Biochemist: This site on the RNase H domain of HIV-1 Gag-Pol mixes greasy helical side chains with polar loops and a strand. How does a nanobody cover the hydrocarbon while satisfying the polar groups?

The target sequence is IVGAETFYVDGAANRETKKGKAGYVTDRGRQKVVSLTETTNQKTELQAIHLALQDSGSEVNIVTDSQYALGIIQAQPDKSESEIVNQIIEQLIQKDKVYLSWVPAHKGIGGNEQVDKLVSSGIR

The starting nanobody is QLQLVESGGGLVQAGGSLRLSCTASGSTYDMGWFRQGPGKEREFVAVIFWSSGRTYYVDSVKGRFTISRDNAKNTLYLQMNSLKSEDTAVYYCAASRSILFVERYWGKGTRVTVSS

In silico complex, binder last:
Amino acid sequence: IVGAETFYVDGAANRETKKGKAGYVTDRGRQKVVSLTETTNQKTELQAIHLALQDSGSEVNIVTDSQYALGIIQAQPDKSESEIVNQIIEQLIQKDKVYLSWVPAHKGIGGNEQVDKLVSSGIR
Amino acid sequence: QLQLVESGGGLVQAGGSLRLSCTASGSTYDMGWFRQGPGKEREFVAVIFWSSGRTYYVDSVKGRFTISRDNAKNTLYLQMNSLKSEDTAVYYCAASRSILFVERYWGKGTRVTVSS
Repeated sequence: IVGAETFYVDGAANRETKKGKAGYVTDRGRQKVVSLTETTNQKTELQAIHLALQDSGSEVNIVTDSQYALGIIQAQPDKSESEIVNQIIEQLIQKDKVYLSWVPAHKGIGGNEQVDKLVSSGIR
Repeated sequence: QLQLVESGGGLVQAGGSLRLSCTASGSTYDMGWFRQGPGKEREFVAVIFWSSGRTYYVDSVKGRFTISRDNAKNTLYLQMNSLKSEDTAVYYCAASRSILFVERYWGKGTRVTVSS
């Protein structure tokens, strides 16, 4: 979406401690990281998308390296019993335009690498 | 390309009821209602998903408004009961064709005025 803010989102979790972080960086210089407990890599990826939706305007581009999160959201999320998926739906229905796209991790994509560093700190 | 035509707006006394309708020109994944009050930004009111039948409402209308659909007529309804002055707004029908809400189609709106 031309002219809309682009949120690069990522999450990370430690399998032993079950602690994690979810966050974003944007093409307008915004960033956010939150700490999570009792979580998994998959949950942190969904939480990062939720943060981007909460903090974005009515039009937004979201870039994730999580095929899991992309797949969950693309596959009829309104049928899910998951609380985080429902929270994502509650944000999505309020938007005018949302573009959710996937990029490969660790391939030199600037925003993706920046957010990866933020959420990996102390976790991976 | 997807066209949405609203009807049913009007003037009503507080505590009264109105039913809004919206007819879609084609298939949709979801349909819903937004509203824009005087001097306010447009806000979400309610949505119904075609496949699951699941509904979502903004908290301020829960228990008072009911969203429903007639699949045979491609028609969406919003039953508004116990109307309050703060419900005064232009109500817009909205729909999307994709699971991700990549882009919403909008009707022209129908005005609801709730007098005290």

Structural biologist: We can compare variants with the current lead, initially that nanobody. All structures and binding outcomes here are computed predictions, not measurements. Numbering is sequential along each chain, with no antibody scheme.

Biochemist: Would the binder change Phe49His be expected to raise or lower binding?

Structural biologist: Lower it sharply, most likely. Phe49 rests against target Asp78, Ile89 and Ile93, whereas the histidine design has no reliable placement. A smaller, polar ring probably suits those isoleucines poorly.

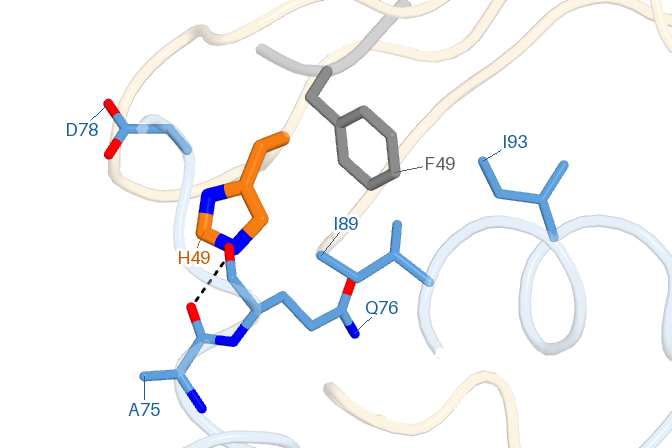
Phe49His near target Asp78, Ile89 and Ile93, with the old side chain gray, the new one orange and target residues blue. Throughout, dashed lines are the polar contacts of just the one model drawn; the discussion ignores those that don't recur across predictions.

Biochemist: Before I order Glu103Asp, does it hurt modelled binding?

Structural biologist: Yes, predicted binding suffers badly. Glu103 only grazes target Asp96, yet shortening it leaves no convincing complex. The contacts don't explain so large a loss.

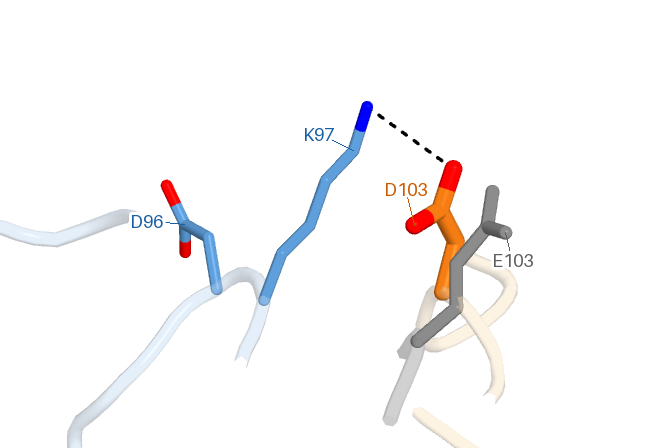
Glu103Asp beside target Asp96 and Lys97.

Biochemist: Does Leu100Phe with Phe101Trp help or hurt?

Structural biologist: It hurts greatly in the prediction. Binder Leu100 meets target Ile73 and Gln74, and Phe101 meets target Leu92 and Ile93. With both enlarged, the fit becomes uncertain, perhaps through crowding at either position.

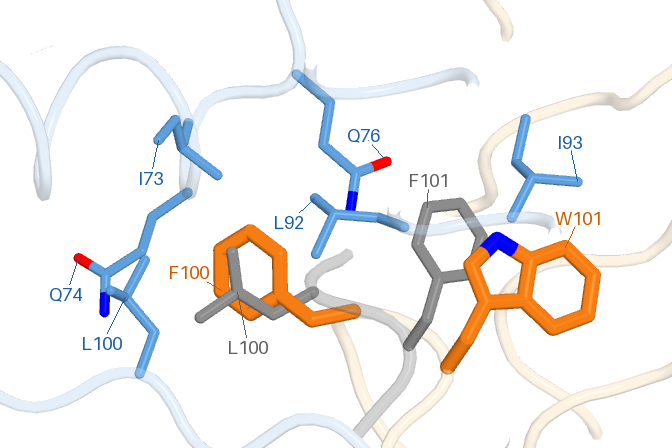
Leu100Phe and Phe101Trp near target Ile73, Gln74, Leu92 and Ile93.

Biochemist: If Phe49Met and Leu100Trp were the only differences from the current lead, would predicted binding remain the same?

Structural biologist: No, it would likely fall steeply, and no dependable arrangement emerges. Methionine removes the flat ring against target Ile89 and Ile93, while tryptophan adds bulk by target Ile73 and Gln74. Either could spoil the packing.

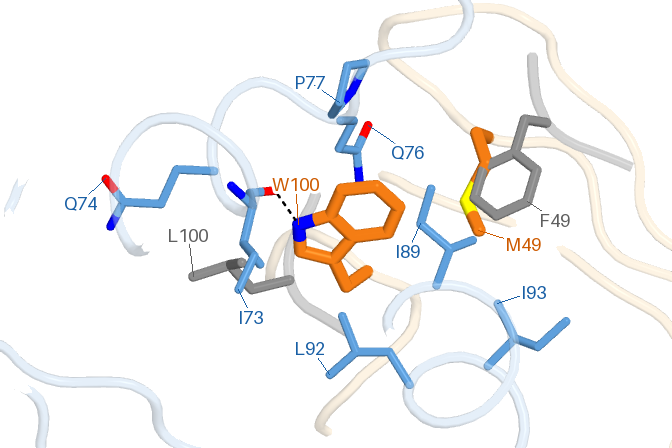
Phe49Met and Leu100Trp near target Ile73, Gln74, Ile89 and Ile93.

Biochemist: Is Val102Leu expected to raise or lower binding?

Structural biologist: Raise it, most likely, so this becomes the current lead. Valine only brushes target Asp96, Lys97 and Val98. Leucine packs against target Val98, and their backbones form a hydrogen bond, suggesting that the longer side chain helps seat the loop along the strand. Elsewhere, binder Tyr29, Phe49 and Ser52 lose contacts with target Asp78; Tyr29 now bonds to target Gln74 and Gln76, and Phe49 leans on that same Gln76.

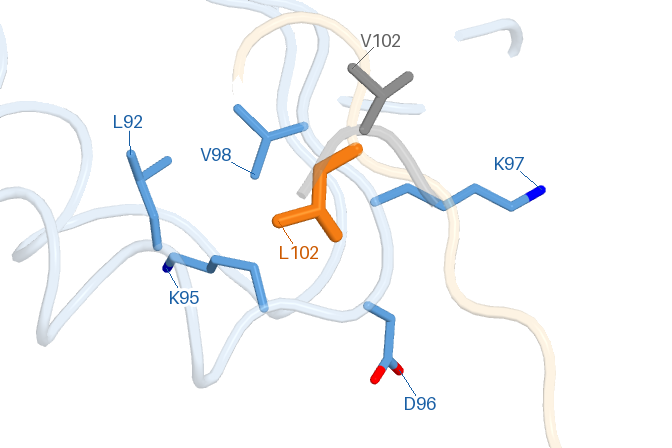
Val102Leu beside target Asp96, Lys97 and Val98.

Biochemist: Before Tyr29Phe plus Arg104Lys goes on the order sheet, does it hurt?

Structural biologist: Yes, modelled binding suffers severely, with no trustworthy complex. Tyr29 loses the hydroxyl available to target Gln76 and the Gln74 backbone. Arg104, which bonds to the backbone of target Ile93 and Lys95, loses its guanidinium group. This pair alone can't apportion the damage.

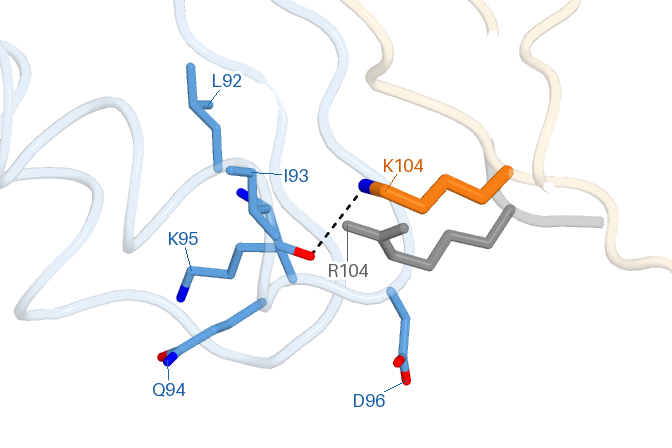
Arg104Lys near target Ile93, Lys95 and Asp96.

Biochemist: Does Tyr29His with Leu102Asn help or hurt?

Structural biologist: It hurts predicted binding, and the placement is uncertain. Histidine may not reach tyrosine's partners, target Gln74 and Gln76, while asparagine puts a polar amide where leucine covers target Val98.

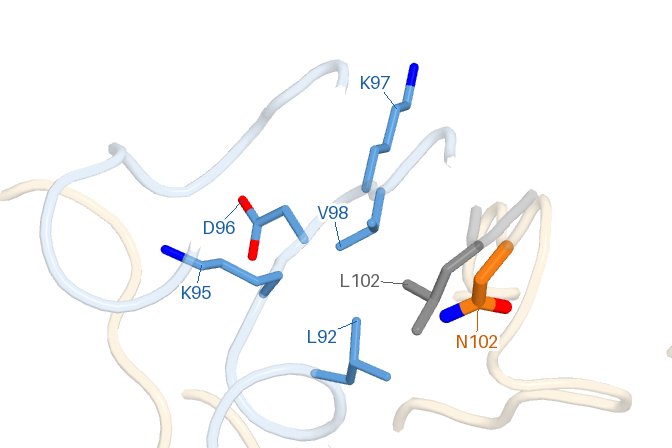
Leu102Asn near target Leu92 and Val98.

Biochemist: With only Arg54Ser and Leu102Ser, would computed binding stay the same?

Structural biologist: No, it is expected to drop sharply, and the complex is poorly defined. In the current lead, Arg54 bonds to target Asn86 and the backbone of target Gln76 and Pro77. Serine is probably too short to replace either those bonds or leucine's packing on target Val98.

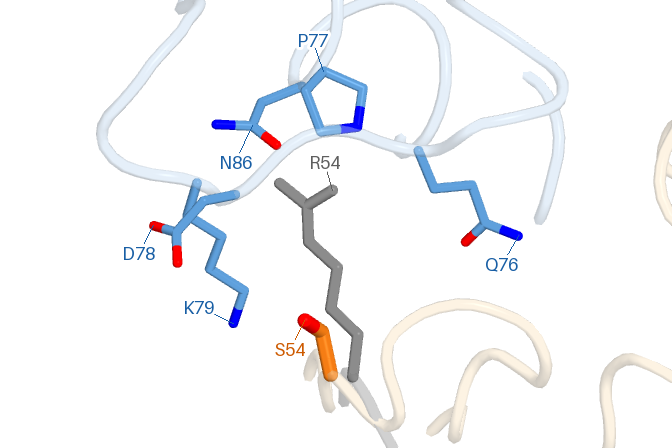
Arg54Ser, laid onto the earlier design's pose, near target Gln76, Pro77 and Asn86.

Biochemist: Would Phe49Ser with Tyr56Ile be predicted to raise or lower binding?

Structural biologist: Lower it greatly, most likely. Both rings cover target Ile89 and Ile93, and Tyr56 also hydrogen-bonds to target Asn86. No credible fit remains, plausibly because the replacements offer less surface and isoleucine's side chain cannot hydrogen-bond.

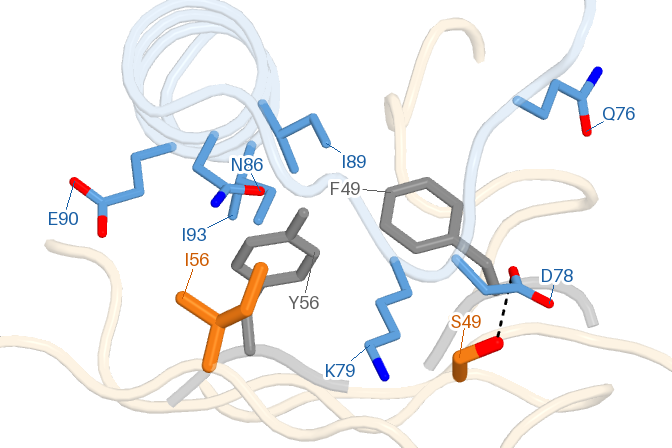
Phe49Ser and Tyr56Ile near target Asn86, Ile89 and Ile93.

Biochemist: Before I order Tyr29Asn with Ile99Gln, does modelled binding suffer?

Structural biologist: Yes, heavily in the prediction, with no settled geometry. Asparagine may fall short of target Gln74 and Gln76, and glutamine brings polarity where Ile99 touches the hydrocarbon of target Leu92.

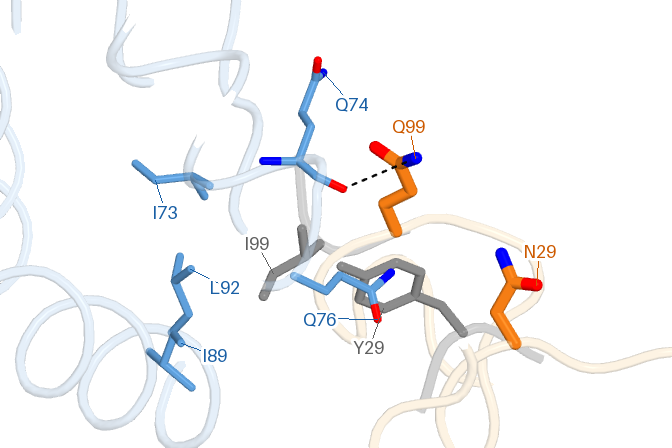
Tyr29Asn and Ile99Gln near target Gln74, Gln76 and Leu92.

Biochemist: Does Tyr29Phe alone help or hurt?

Structural biologist: It hurts computed binding badly. The ring survives, yet the binder can't be placed reliably. That points to the hydroxyl, and its bonds to target Gln74 and Gln76, as important.

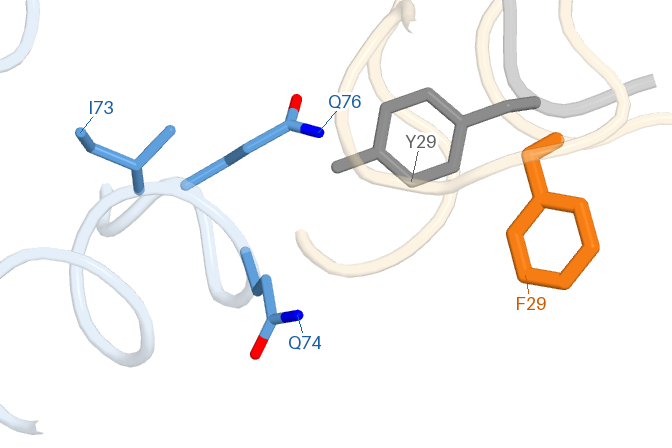
Tyr29Phe beside target Ile73, Gln74 and Gln76.

Biochemist: If Arg104Lys were the only difference, would predicted binding remain the same?

Structural biologist: No, it would likely decrease greatly, leaving no clear binding mode. Lysine keeps the charge, so in this design arginine's reach or spread of donors seems to matter for bonding to the backbone of target Ile93 and Lys95.

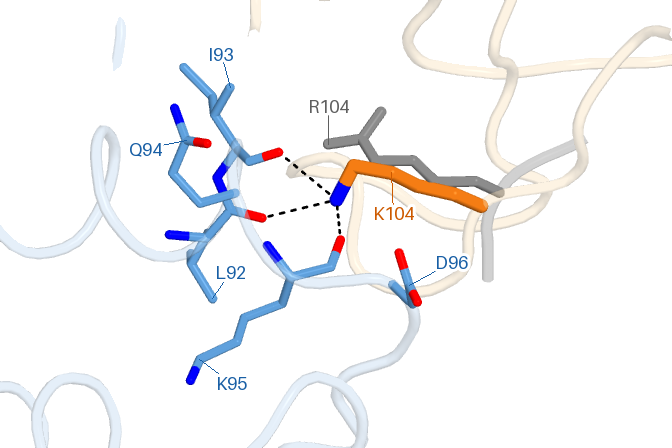
Arg104Lys beside target Ile93, Gln94 and Lys95.

Biochemist: Would Arg54Ser with Leu102Val be expected to raise or lower binding?

Structural biologist: Lower it steeply, most likely, with no reliable complex. Restoring valine presumably gives up the packing on target Val98. But the starting design has valine and a defined interface, so losing Arg54's hydrogen bonds probably contributes too.

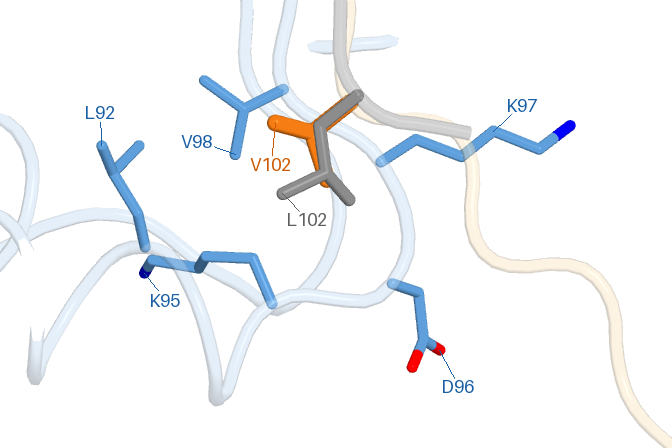
Leu102Val near target Leu92 and Val98.

Biochemist: Before I order Asp30Phe with Arg104Lys, does it hurt?

Structural biologist: No, it actually helps predicted binding greatly, and this becomes the current lead, retaining Leu102. Asp30 has no lasting target contact, whereas Phe30 lies against target Ile93, which binder Phe49 and Tyr56 relinquish. Lys104 keeps arginine's backbone partners and adds target Gln94, while binder Leu102 also reaches target Leu92.

Because Arg104Lys alone fares poorly, Phe30 makes the difference here, plausibly by replacing a carboxylate with a ring that covers hydrocarbon. Whether lysine beats arginine alongside Phe30 is unknown.

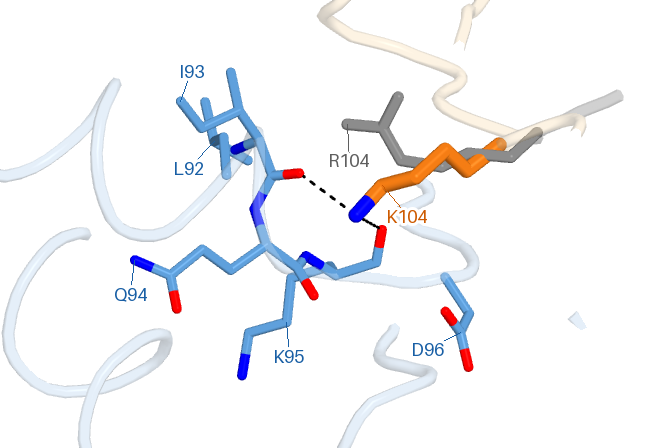
Arg104Lys near target Ile93, Gln94, Lys95 and Asp96.

Biochemist: Does Ile99Pro with Leu102Val help or hurt?

Structural biologist: It hurts modelled binding severely. Ile99 packs against target Gln74 and Leu92, but proline only skims target Ile73. Val102 keeps the backbone bond to target Val98 while losing leucine's packing on target Leu92 and Val98. Backbone pairing apparently needs side-chain support, though the two changes aren't separated here.

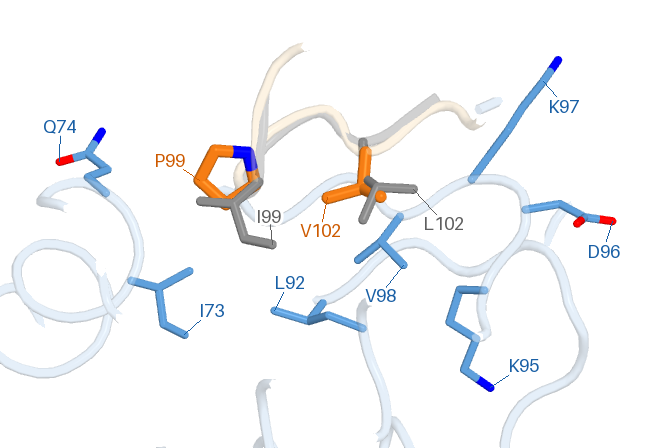
Ile99Pro and Leu102Val near target Ile73, Gln74, Leu92 and Val98.

Biochemist: With just Tyr56Ile and Glu103Tyr, would computed binding stay the same?

Structural biologist: No, it would likely fall sharply. Ile56 touches target Ile93, giving up tyrosine's bond to target Asn86 and packing on Ile89. Position 103 leaves target Lys97, perhaps losing a favorable charge pairing, and instead contacts target Ile93 and the Asp96 backbone. Binder Phe49 also slips off target Gln76 and Ile89. The new contacts seem not to repay these losses.

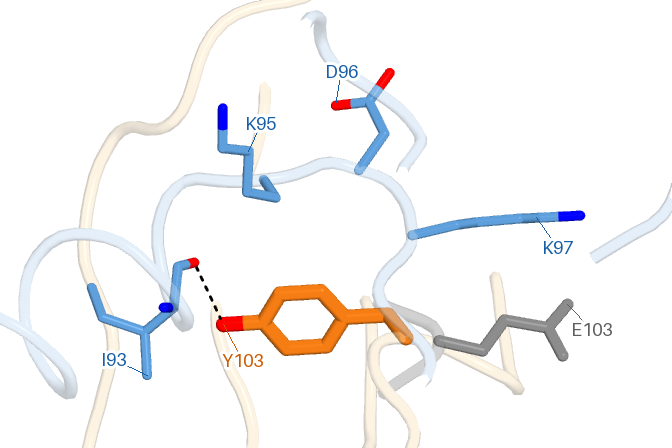
Glu103Tyr near target Ile93, Asp96 and Lys97.

Biochemist: Which design ranks best overall?

Structural biologist: The one carrying Asp30Phe, Val102Leu and Arg104Lys. It has a confidently modelled interface and is predicted to bind far better than the start.

Its sequence is QLQLVESGGGLVQAGGSLRLSCTASGSTYFMGWFRQGPGKEREFVAVIFWSSGRTYYVDSVKGRFTISRDNAKNTLYLQMNSLKSEDTAVYYCAASRSILFLEKYWGKGTRVTVSS

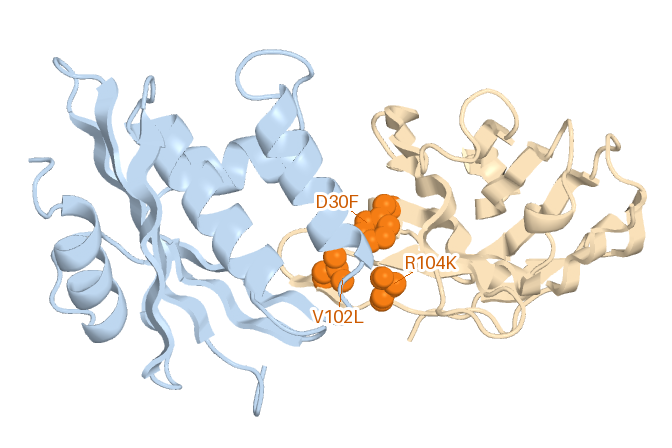
The whole final complex, target pale blue and binder pale orange, with Asp30Phe, Val102Leu and Arg104Lys as orange spheres.

Biochemist: So what does this target want from a binder?

Structural biologist: The predictions favor hydrophobic cover for target Ile89, Leu92 and Ile93, from aromatic rings at binder positions 30 and 49 and aliphatic chains at 99 and 102. They favor backbone pairing along the target strand, with binder Leu100 against target Leu100 and binder Leu102 against target Val98.

Around that core, they favor long hydrogen-bonding side chains on the binder: Tyr29, Arg54, Tyr56 and a basic residue at 104, with lysine supported only alongside Phe30. Binder Glu103 is best retained. They disfavor small or polar replacements in the core, removing the Tyr29 hydroxyl and, in the combinations tried, extra bulk at binder positions 100 and 101. Even a conservative change can carry a large predicted cost.